User: The target is an EVE domain-containing protein.

Target sequence: MSSNVFLVPYDSETFERTVLSEVDLSDYPDRPDELSGSESARFWGVEAGSSTETYFEKMDEGDLLLFYHEDEYVGTGRVGTTFTDTDEWASTTFWDDEPATLIYTVEDFTATSVPKAAVNTVFDYSDGYNPSGLIRVADNRVDNTLEAIELAVKQYT

Starting minibinder: MSLKEMLRRFIRENPDTPYAFPATYPLKALERLEAMRTPAGRRALARRAAADASGLGDEDAQQQ

This is the structural model for those sequences.
């Protein structure tokens, strides 16, 4: 039922700990209840009260994620579960106390290497566009199904 | 039929394939080139680029 595409820029090395690497949750008995039903997970976060919280609130299971770093889309995935990490477990355990408490899990993560210009052109952004934070791609910029986008970007591995 | 119309038809008829997304690239490129041929189109492209560069929030996400 979901049809959203999110662009997710990152600049923190902590992305490597929870998205580029899958976390073995059996090592973390103090993990949030929302992660208690899984043996492992990938996840990322948004700061509560930030301008990007509005985009986080629009996330639904199955929405497409395109991860952006240094002029390149470096991974794709699907939104799994979203929740508020009220105890700041992810921040203190993995993210060097960055204050991101709005958590989403990342399913079907695949590393990619898609040039910025290709994504910008297809979504009708200017050639030099860089997402400055979590962005939902406006509906009128998305001319393809999520499956088509996912299948295409996965060919850049 | 024009190249744009052929590309739109291809995308519409083959939506859940790995080819639809890359086929959209030349379609958008052609649309941009056509807009550049008129002063109104050039102004619209410049306005979009300025909005993108300024990082204006989710106005495009709200507009539909």
């Amino acid at each position: 039922m979901s049809s959203n595409v999110f662009l997710v820029p990152y600049d923190s090395e902590t992305f490597e700990r929870t998205v580029l690497s899958e976390v073995d949750l059996s090592d973390y008995p103090d993990r949030p209840d929302e992660l208690s039903g899984s043996e492992s997970a990938r996840f990322w976060g948004v700061e509560a009260g930030s301008s990007t919280e509005t985009y986080f609130e629009k996330m639904d299971e199955g929405d497409l994620l395109l991860f952006y770093h240094e002029d390149e889309y470096v991974g794709t995935g699907r939104v799994g579960t979203t929740f508020t990490d009220t105890d700041e477990w992810a921040s203190t355990t993995f993210w060097d106390d960055e204050p991101a408490t709005l958590i989403y899990t990342v399913e079907d993560f695949t590393a990619t290497s898609v040039p910025k210009a290709a994504v910008n052109t297809v979504f009708d952004y200017s050639d030099g566009y860089n997402p400055s934070g979590l962005i939902r791609v406006a509906d009128n910029r998305v001319d393809n199904t999520l499956e088509a986008i996912e299948l295409a970007v996965k060919q850049y591995t | 039929m024009s190249l744009k119309e052929m590309l739109r038809r291809f995308i519409r008829e083959n939506p859940d394939t790995p080819y639809a997304f890359p086929a959209t690239y030349p379609l958008k490129a052609l649309e941009r080139l056509e807009a550049m041929r008129t002063p109104a189109g050039r102004r619209a492209l410049a306005r979009r680029a300025a909005a993108d560069a300024s990082g204006l929030g989710d106005e495009d996400a709200q507009q539909q």

Model: All structures and binding effects here are computed predictions; none has been measured.

User: In which direction does S54A push binding?

Model: Nowhere; predicted binding stays put. The binder's position 54, in helix 3, makes no steady target contact as serine or alanine. Ser54 stays.

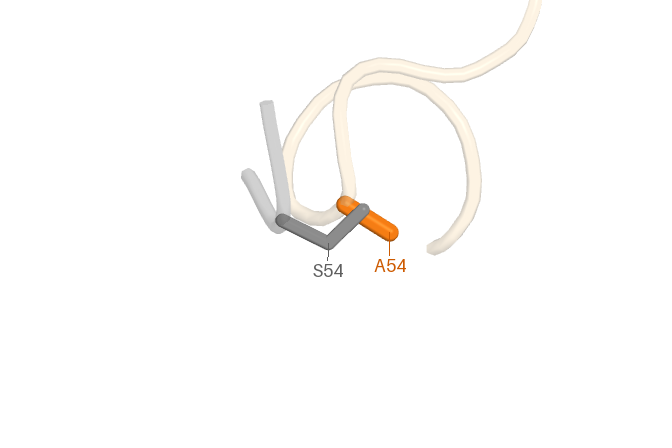
S54A, with no target residue near enough to draw; close-ups show old side chains gray, new ones orange and target residues blue. These views use one predicted model apiece and draw its polar contacts as dashes; the text goes by what most predictions agree on, which may be fewer bonds.

User: Does the D58V variant bind less well than the best design so far?

Model: No, about as well in the prediction, though its placement on the target is uncertain. The binder's Asp58, in helix 4, has no lasting contact to lose, and it is kept.

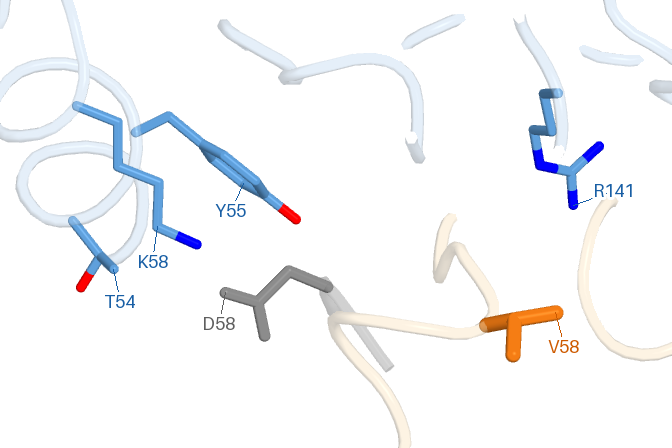
D58V on the earlier pose, near target Thr54, Tyr55, Lys58 and Arg141.

User: Is D16K/P18I/Q64K worth making?

Model: Probably not; binding is predicted to fall, and no reliable pose emerges. The binder's loop residue Asp16 had hydrogen-bonded to target Thr145, while Pro18 in helix 2 lay against target Leu151. Gln64 had no steady partner. Disturbing either contact could matter, but the three changes cannot be separated.

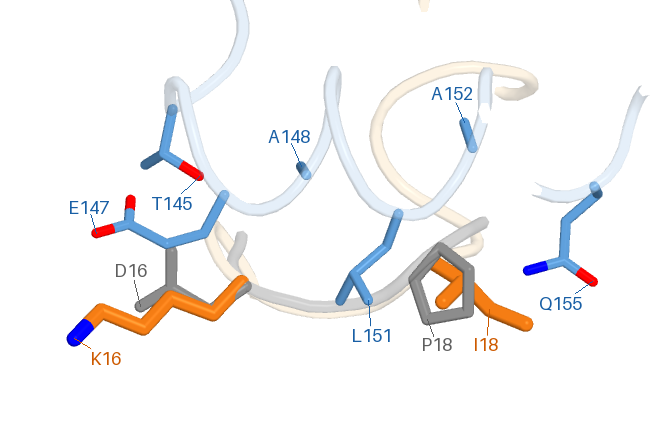
D16K/P18I, with target Thr145, Glu147, Leu151 and Ala152.

User: Does Q62E make a better or a worse binder?

Model: A better one, as modelled. Position 62 in helix 4 holds no steady contact before or after. Nearby, however, binder Gly55 gains hydrogen bonds to target Ser132, and binder Asp60 settles against target Tyr55, so the effect may be indirect. Glu62 is carried forward.

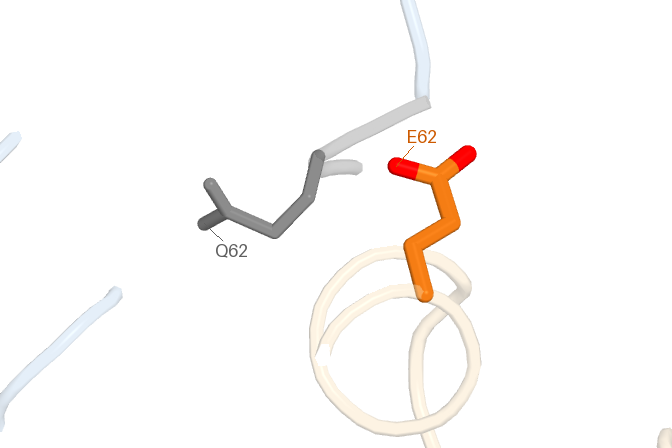
Q62E on the new pose, with no target residue near enough to draw.

User: Which way does F21T/Y25E/E59Q move binding?

Model: Sharply downward in the prediction, with no trustworthy pose. In helix 2, the binder's Phe21 had covered target Val122, Phe123, Ile149 and Ala152, and Tyr25 had covered Ala118, Thr121 and Val122. Binder Glu59 had formed salt bridges with target Lys58 and Arg136. Replacing both rings with polar groups plausibly strips away hydrophobic packing, though the lost charge may contribute.

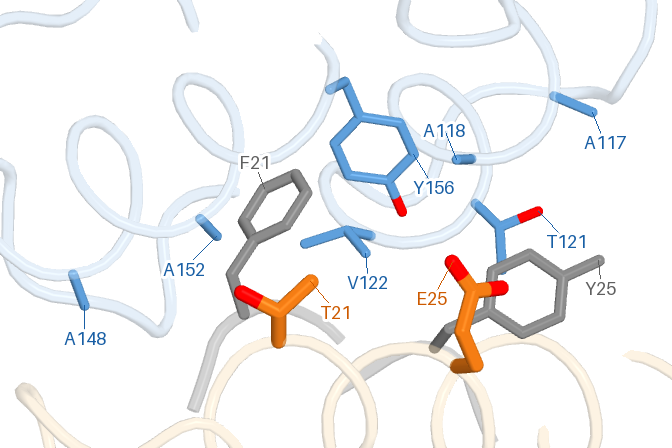
F21T/Y25E on the earlier pose, with target Ala118, Thr121, Val122 and Ala152.

User: Does D16R/F21I/D52L bind less well than the best design so far?

Model: Yes, far less well by prediction, and it cannot be placed reliably. Isoleucine keeps the binder's position 21 hydrophobic but lacks the ring's reach. Leucine in helix 3 cannot reproduce Asp52's hydrogen bonds to target Ser126, and Arg16 replaces a partner of target Thr145. Any of these could be responsible.

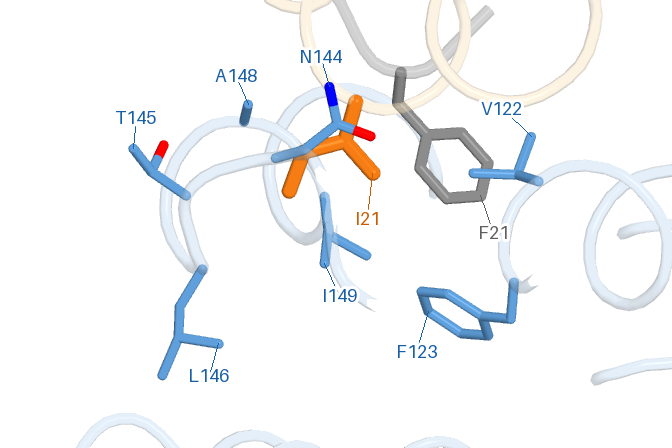
F21I on the earlier pose, with target Val122, Phe123, Asn144 and Ile149.

User: What about P22N? Worth it?

Model: Probably, yes. A gain in binding is predicted. The binder's Pro22 only grazes target Ala152, and asparagine brushes Gln155 as well. Binder Pro18 gains packing on Ala152, while Phe21 loses it on Phe123 and Asn144. Removing a proline may let helix 2 settle differently. Asn22 is adopted.

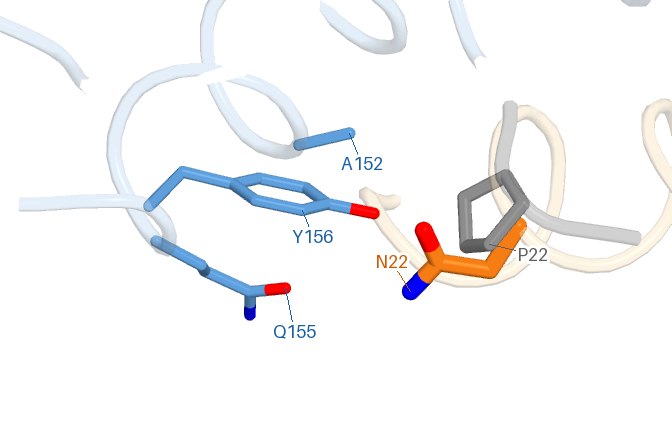
P22N, with target Ala152, Gln155 and Tyr156.

User: Is the binder better or worse with T24D?

Model: Much worse, as computed. The binder's Thr24 in helix 2 rests on target Val122 and hydrogen-bonds to Asn144. Aspartate still meets Val122, but loses that bond and puts a negative charge near target Asp143. Repulsion and the missing bond probably both cost.

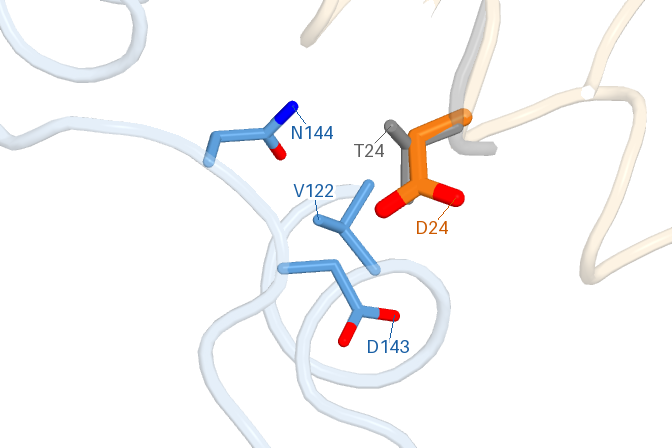
T24D, with target Val122, Asp143 and Asn144.

User: Where does F21V/R48K/E59D take binding?

Model: Steeply downward, the prediction says, and the binder shifts. Its Val21 still touches target Val122 and Ala152 but no longer reaches Ile149. Lys48 preserves Arg48's salt bridge to target Asp124, and Asp59 gains one to Lys58, while binder Asp16 loses its bond to Thr145. The smaller side chain at 21 is a likely cause, though it is not isolated.

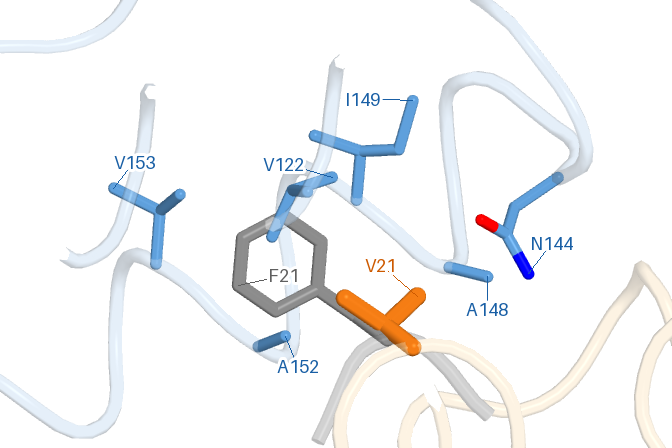
F21V, with target Val122, Asn144, Ala148, Ile149 and Ala152.

User: Does P15Y/D52W/Q64L bind less well than the best design so far?

Model: Yes, predicted binding is far weaker. The binder's position 15 keeps its backbone bond to target Thr145, though neighboring Asp16 loses its own, and position 64 stays free. Trp52 lies against target Tyr125, Ser126 and Tyr129 but gives up Asp52's salt bridge to Arg141. The added packing may not repay the lost polar contacts.

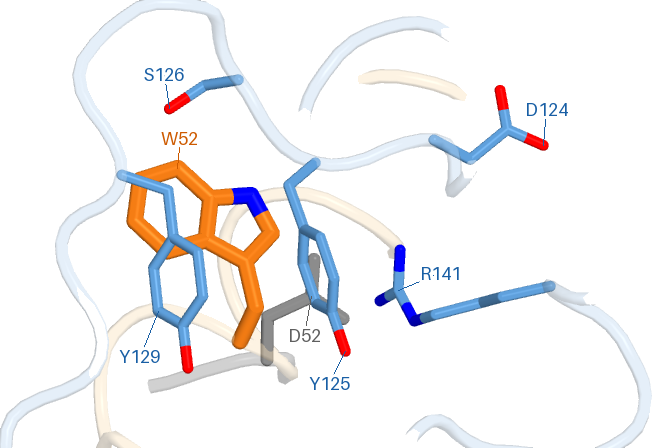
D52W, with target Tyr125, Ser126, Tyr129 and Arg141.

User: Is D16K worthwhile on its own?

Model: Not for binding; no change is expected. The binder's Asp16 hydrogen-bonds to target Thr145 but sits near the like-charged Glu147. Lysine gives up the bond, removes the repulsion and rests against Glu147, perhaps an even trade. Asp16 stays for now.

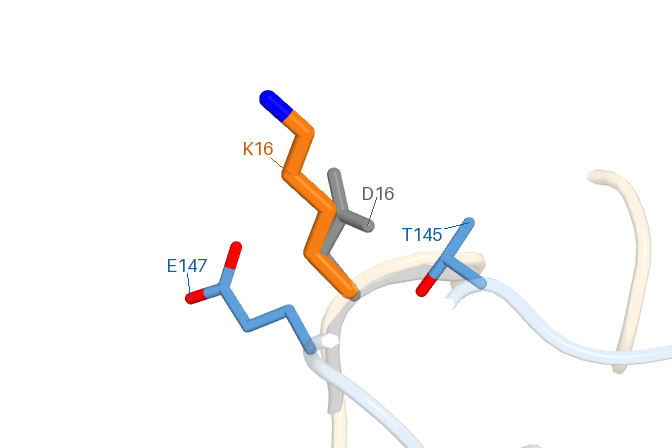
D16K, with target Thr145 and Glu147.

User: Does F21E improve the binder or worsen it?

Model: It worsens it greatly in the prediction, leaving no dependable pose. A charged group replaces the binder's ring on target Val122, Ile149 and Ala152. Since variants carrying threonine, isoleucine or valine here also fare badly, this patch seems to need size as well as hydrophobicity.

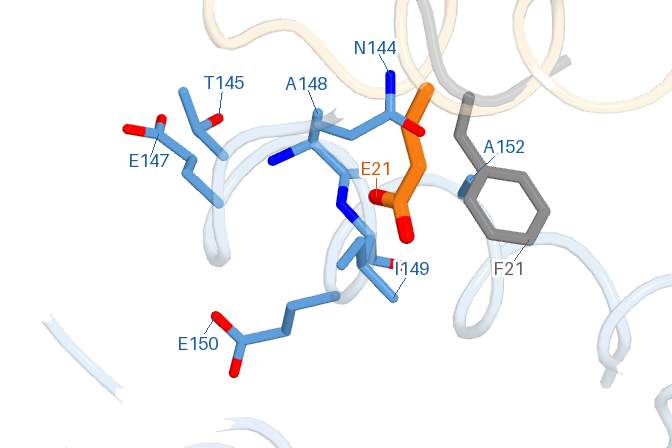
F21E on the earlier pose, with target Asn144, Ala148, Ile149 and Ala152.

User: In which direction does D16K/N22H/G57A push binding?

Model: Upward, as modelled. Where the binder's Asn22 made only glancing contact, histidine packs against target Ala152 and hydrogen-bonds to Gln155. Ala57 in helix 4 just reaches target Arg141, and Lys16 again lies against Glu147. D16K alone is neutral, so the other changes probably matter more, though neither is isolated. All three are kept.

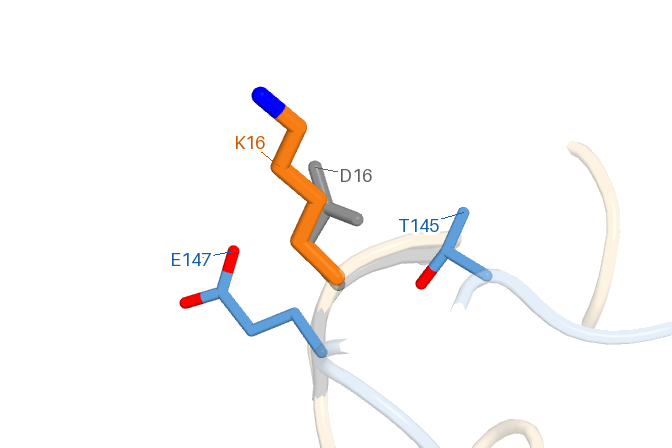
D16K, with target Thr145 and Glu147.

User: Does P18V/Y25P/R48G bind less well than the best design so far?

Model: Yes, a large drop is predicted. The binder's Val18 keeps target Leu151 and Ala152 but loses Gln155. Pro25 retains only Thr121 of tyrosine's partners and may distort helix 2. Gly48 forfeits the salt bridge to target Asp124, and binder Arg32 loses its bridge to Asp127. The blame could be shared.

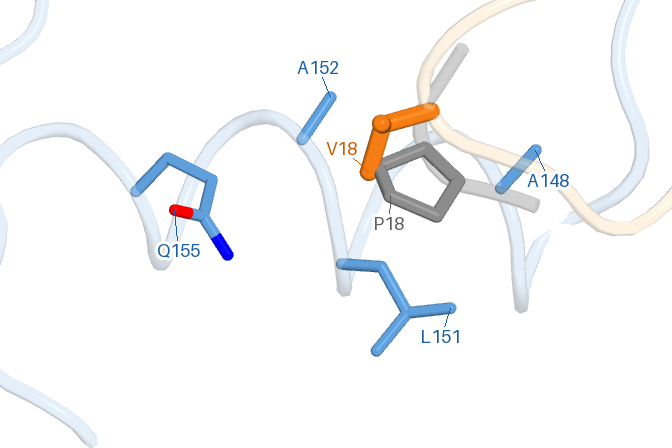
P18V, with target Ala148, Leu151, Ala152 and Gln155.

User: Would L56D be worth it?

Model: Not for binding, which is expected to stay level. The binder's Leu56 in helix 4 has no steady contact. Aspartate meets target Ile135, but a charge against a hydrophobic side chain probably offers little. Leu56 remains.

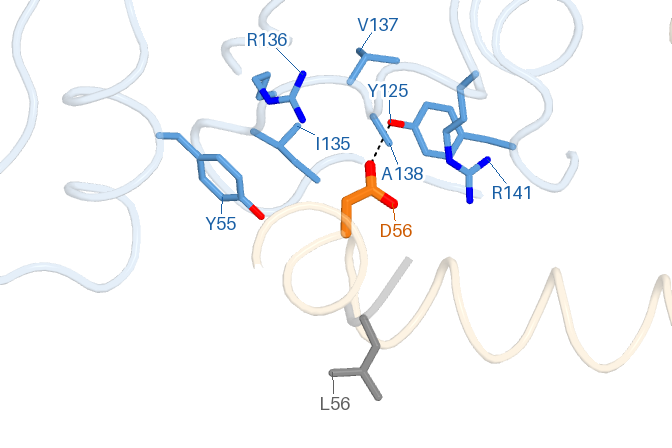
L56D on the new pose, with target Tyr55, Ile135, Arg136 and Arg141.

User: Does A29V give a better or a worse binder?

Model: A better one, by prediction. The binder's Ala29 in helix 2 has no steady contact, while the larger valine just touches target Thr121. It may extend the packing, though so faint a contact hardly explains the gain. Val29 is carried forward.

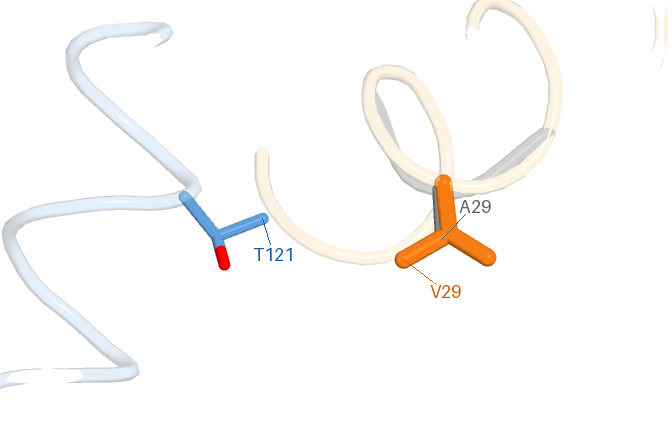
A29V, with target Thr121.

User: Which way does A40E move binding?

Model: Neither way, as computed. The binder's position 40 in helix 3 stays clear of the target with either side chain, so Ala40 stays.

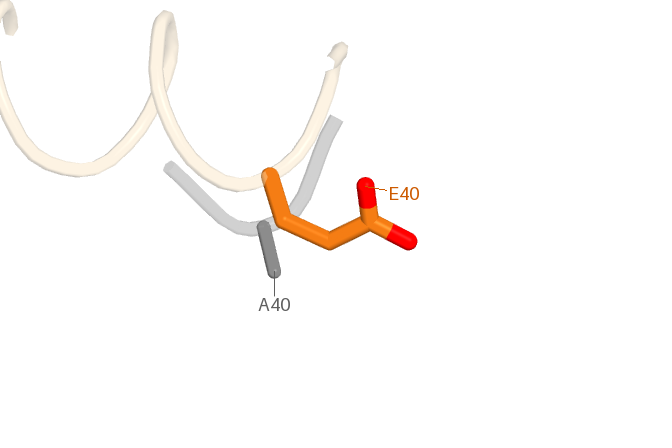
A40E, with no target residue near enough to draw.

User: Which design is best overall, and what does this target want?

Model: The best carries D16K/P22H/A29V/G57A/Q62E. It is predicted to bind far better than the start, with a confidently modelled interface.

Final sequence: MSLKEMLRRFIRENPKTPYAFHATYPLKVLERLEAMRTPAGRRALARRAAADASGLADEDAEQQ

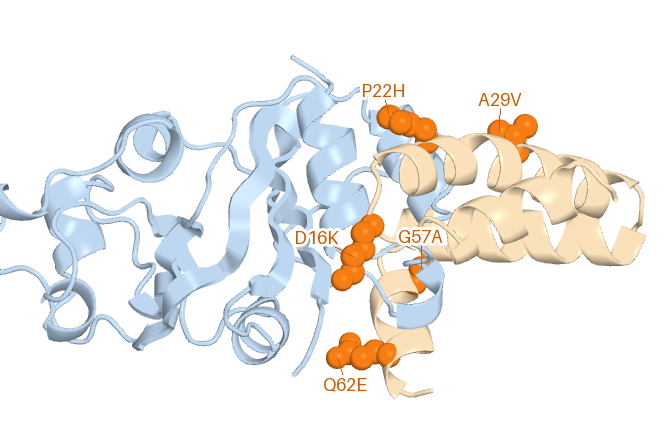
The final complex, with the target pale blue, the binder pale orange and changed side chains as orange spheres.

The predictions favor a hydrophobic center on the binder's helix 2: Phe21 over target Val122, Ile149 and Ala152, flanked by Pro18 on Leu151 and Tyr25 on Ala118, Thr121 and Val122. Beside these, they favor a small neutral hydrogen-bonder at 24 for target Asn144, histidine at 22 for Gln155, and valine at 29.

Around that center they favor complementary charges. Binder Lys28, Arg32 and Arg48 pair with target Asp143, Asp127 and Asp124. Binder Asp52 and Asp58 meet target Arg141, and Glu62 reaches Arg136 in the final model, although Asp58 proves replaceable earlier on.

They disfavor smaller or charged side chains at 21 and an acid at 24, the best-isolated losses being F21E and T24D. Replacing Pro18, Tyr25 or Asp52 also looks risky, though that evidence comes only from combined changes.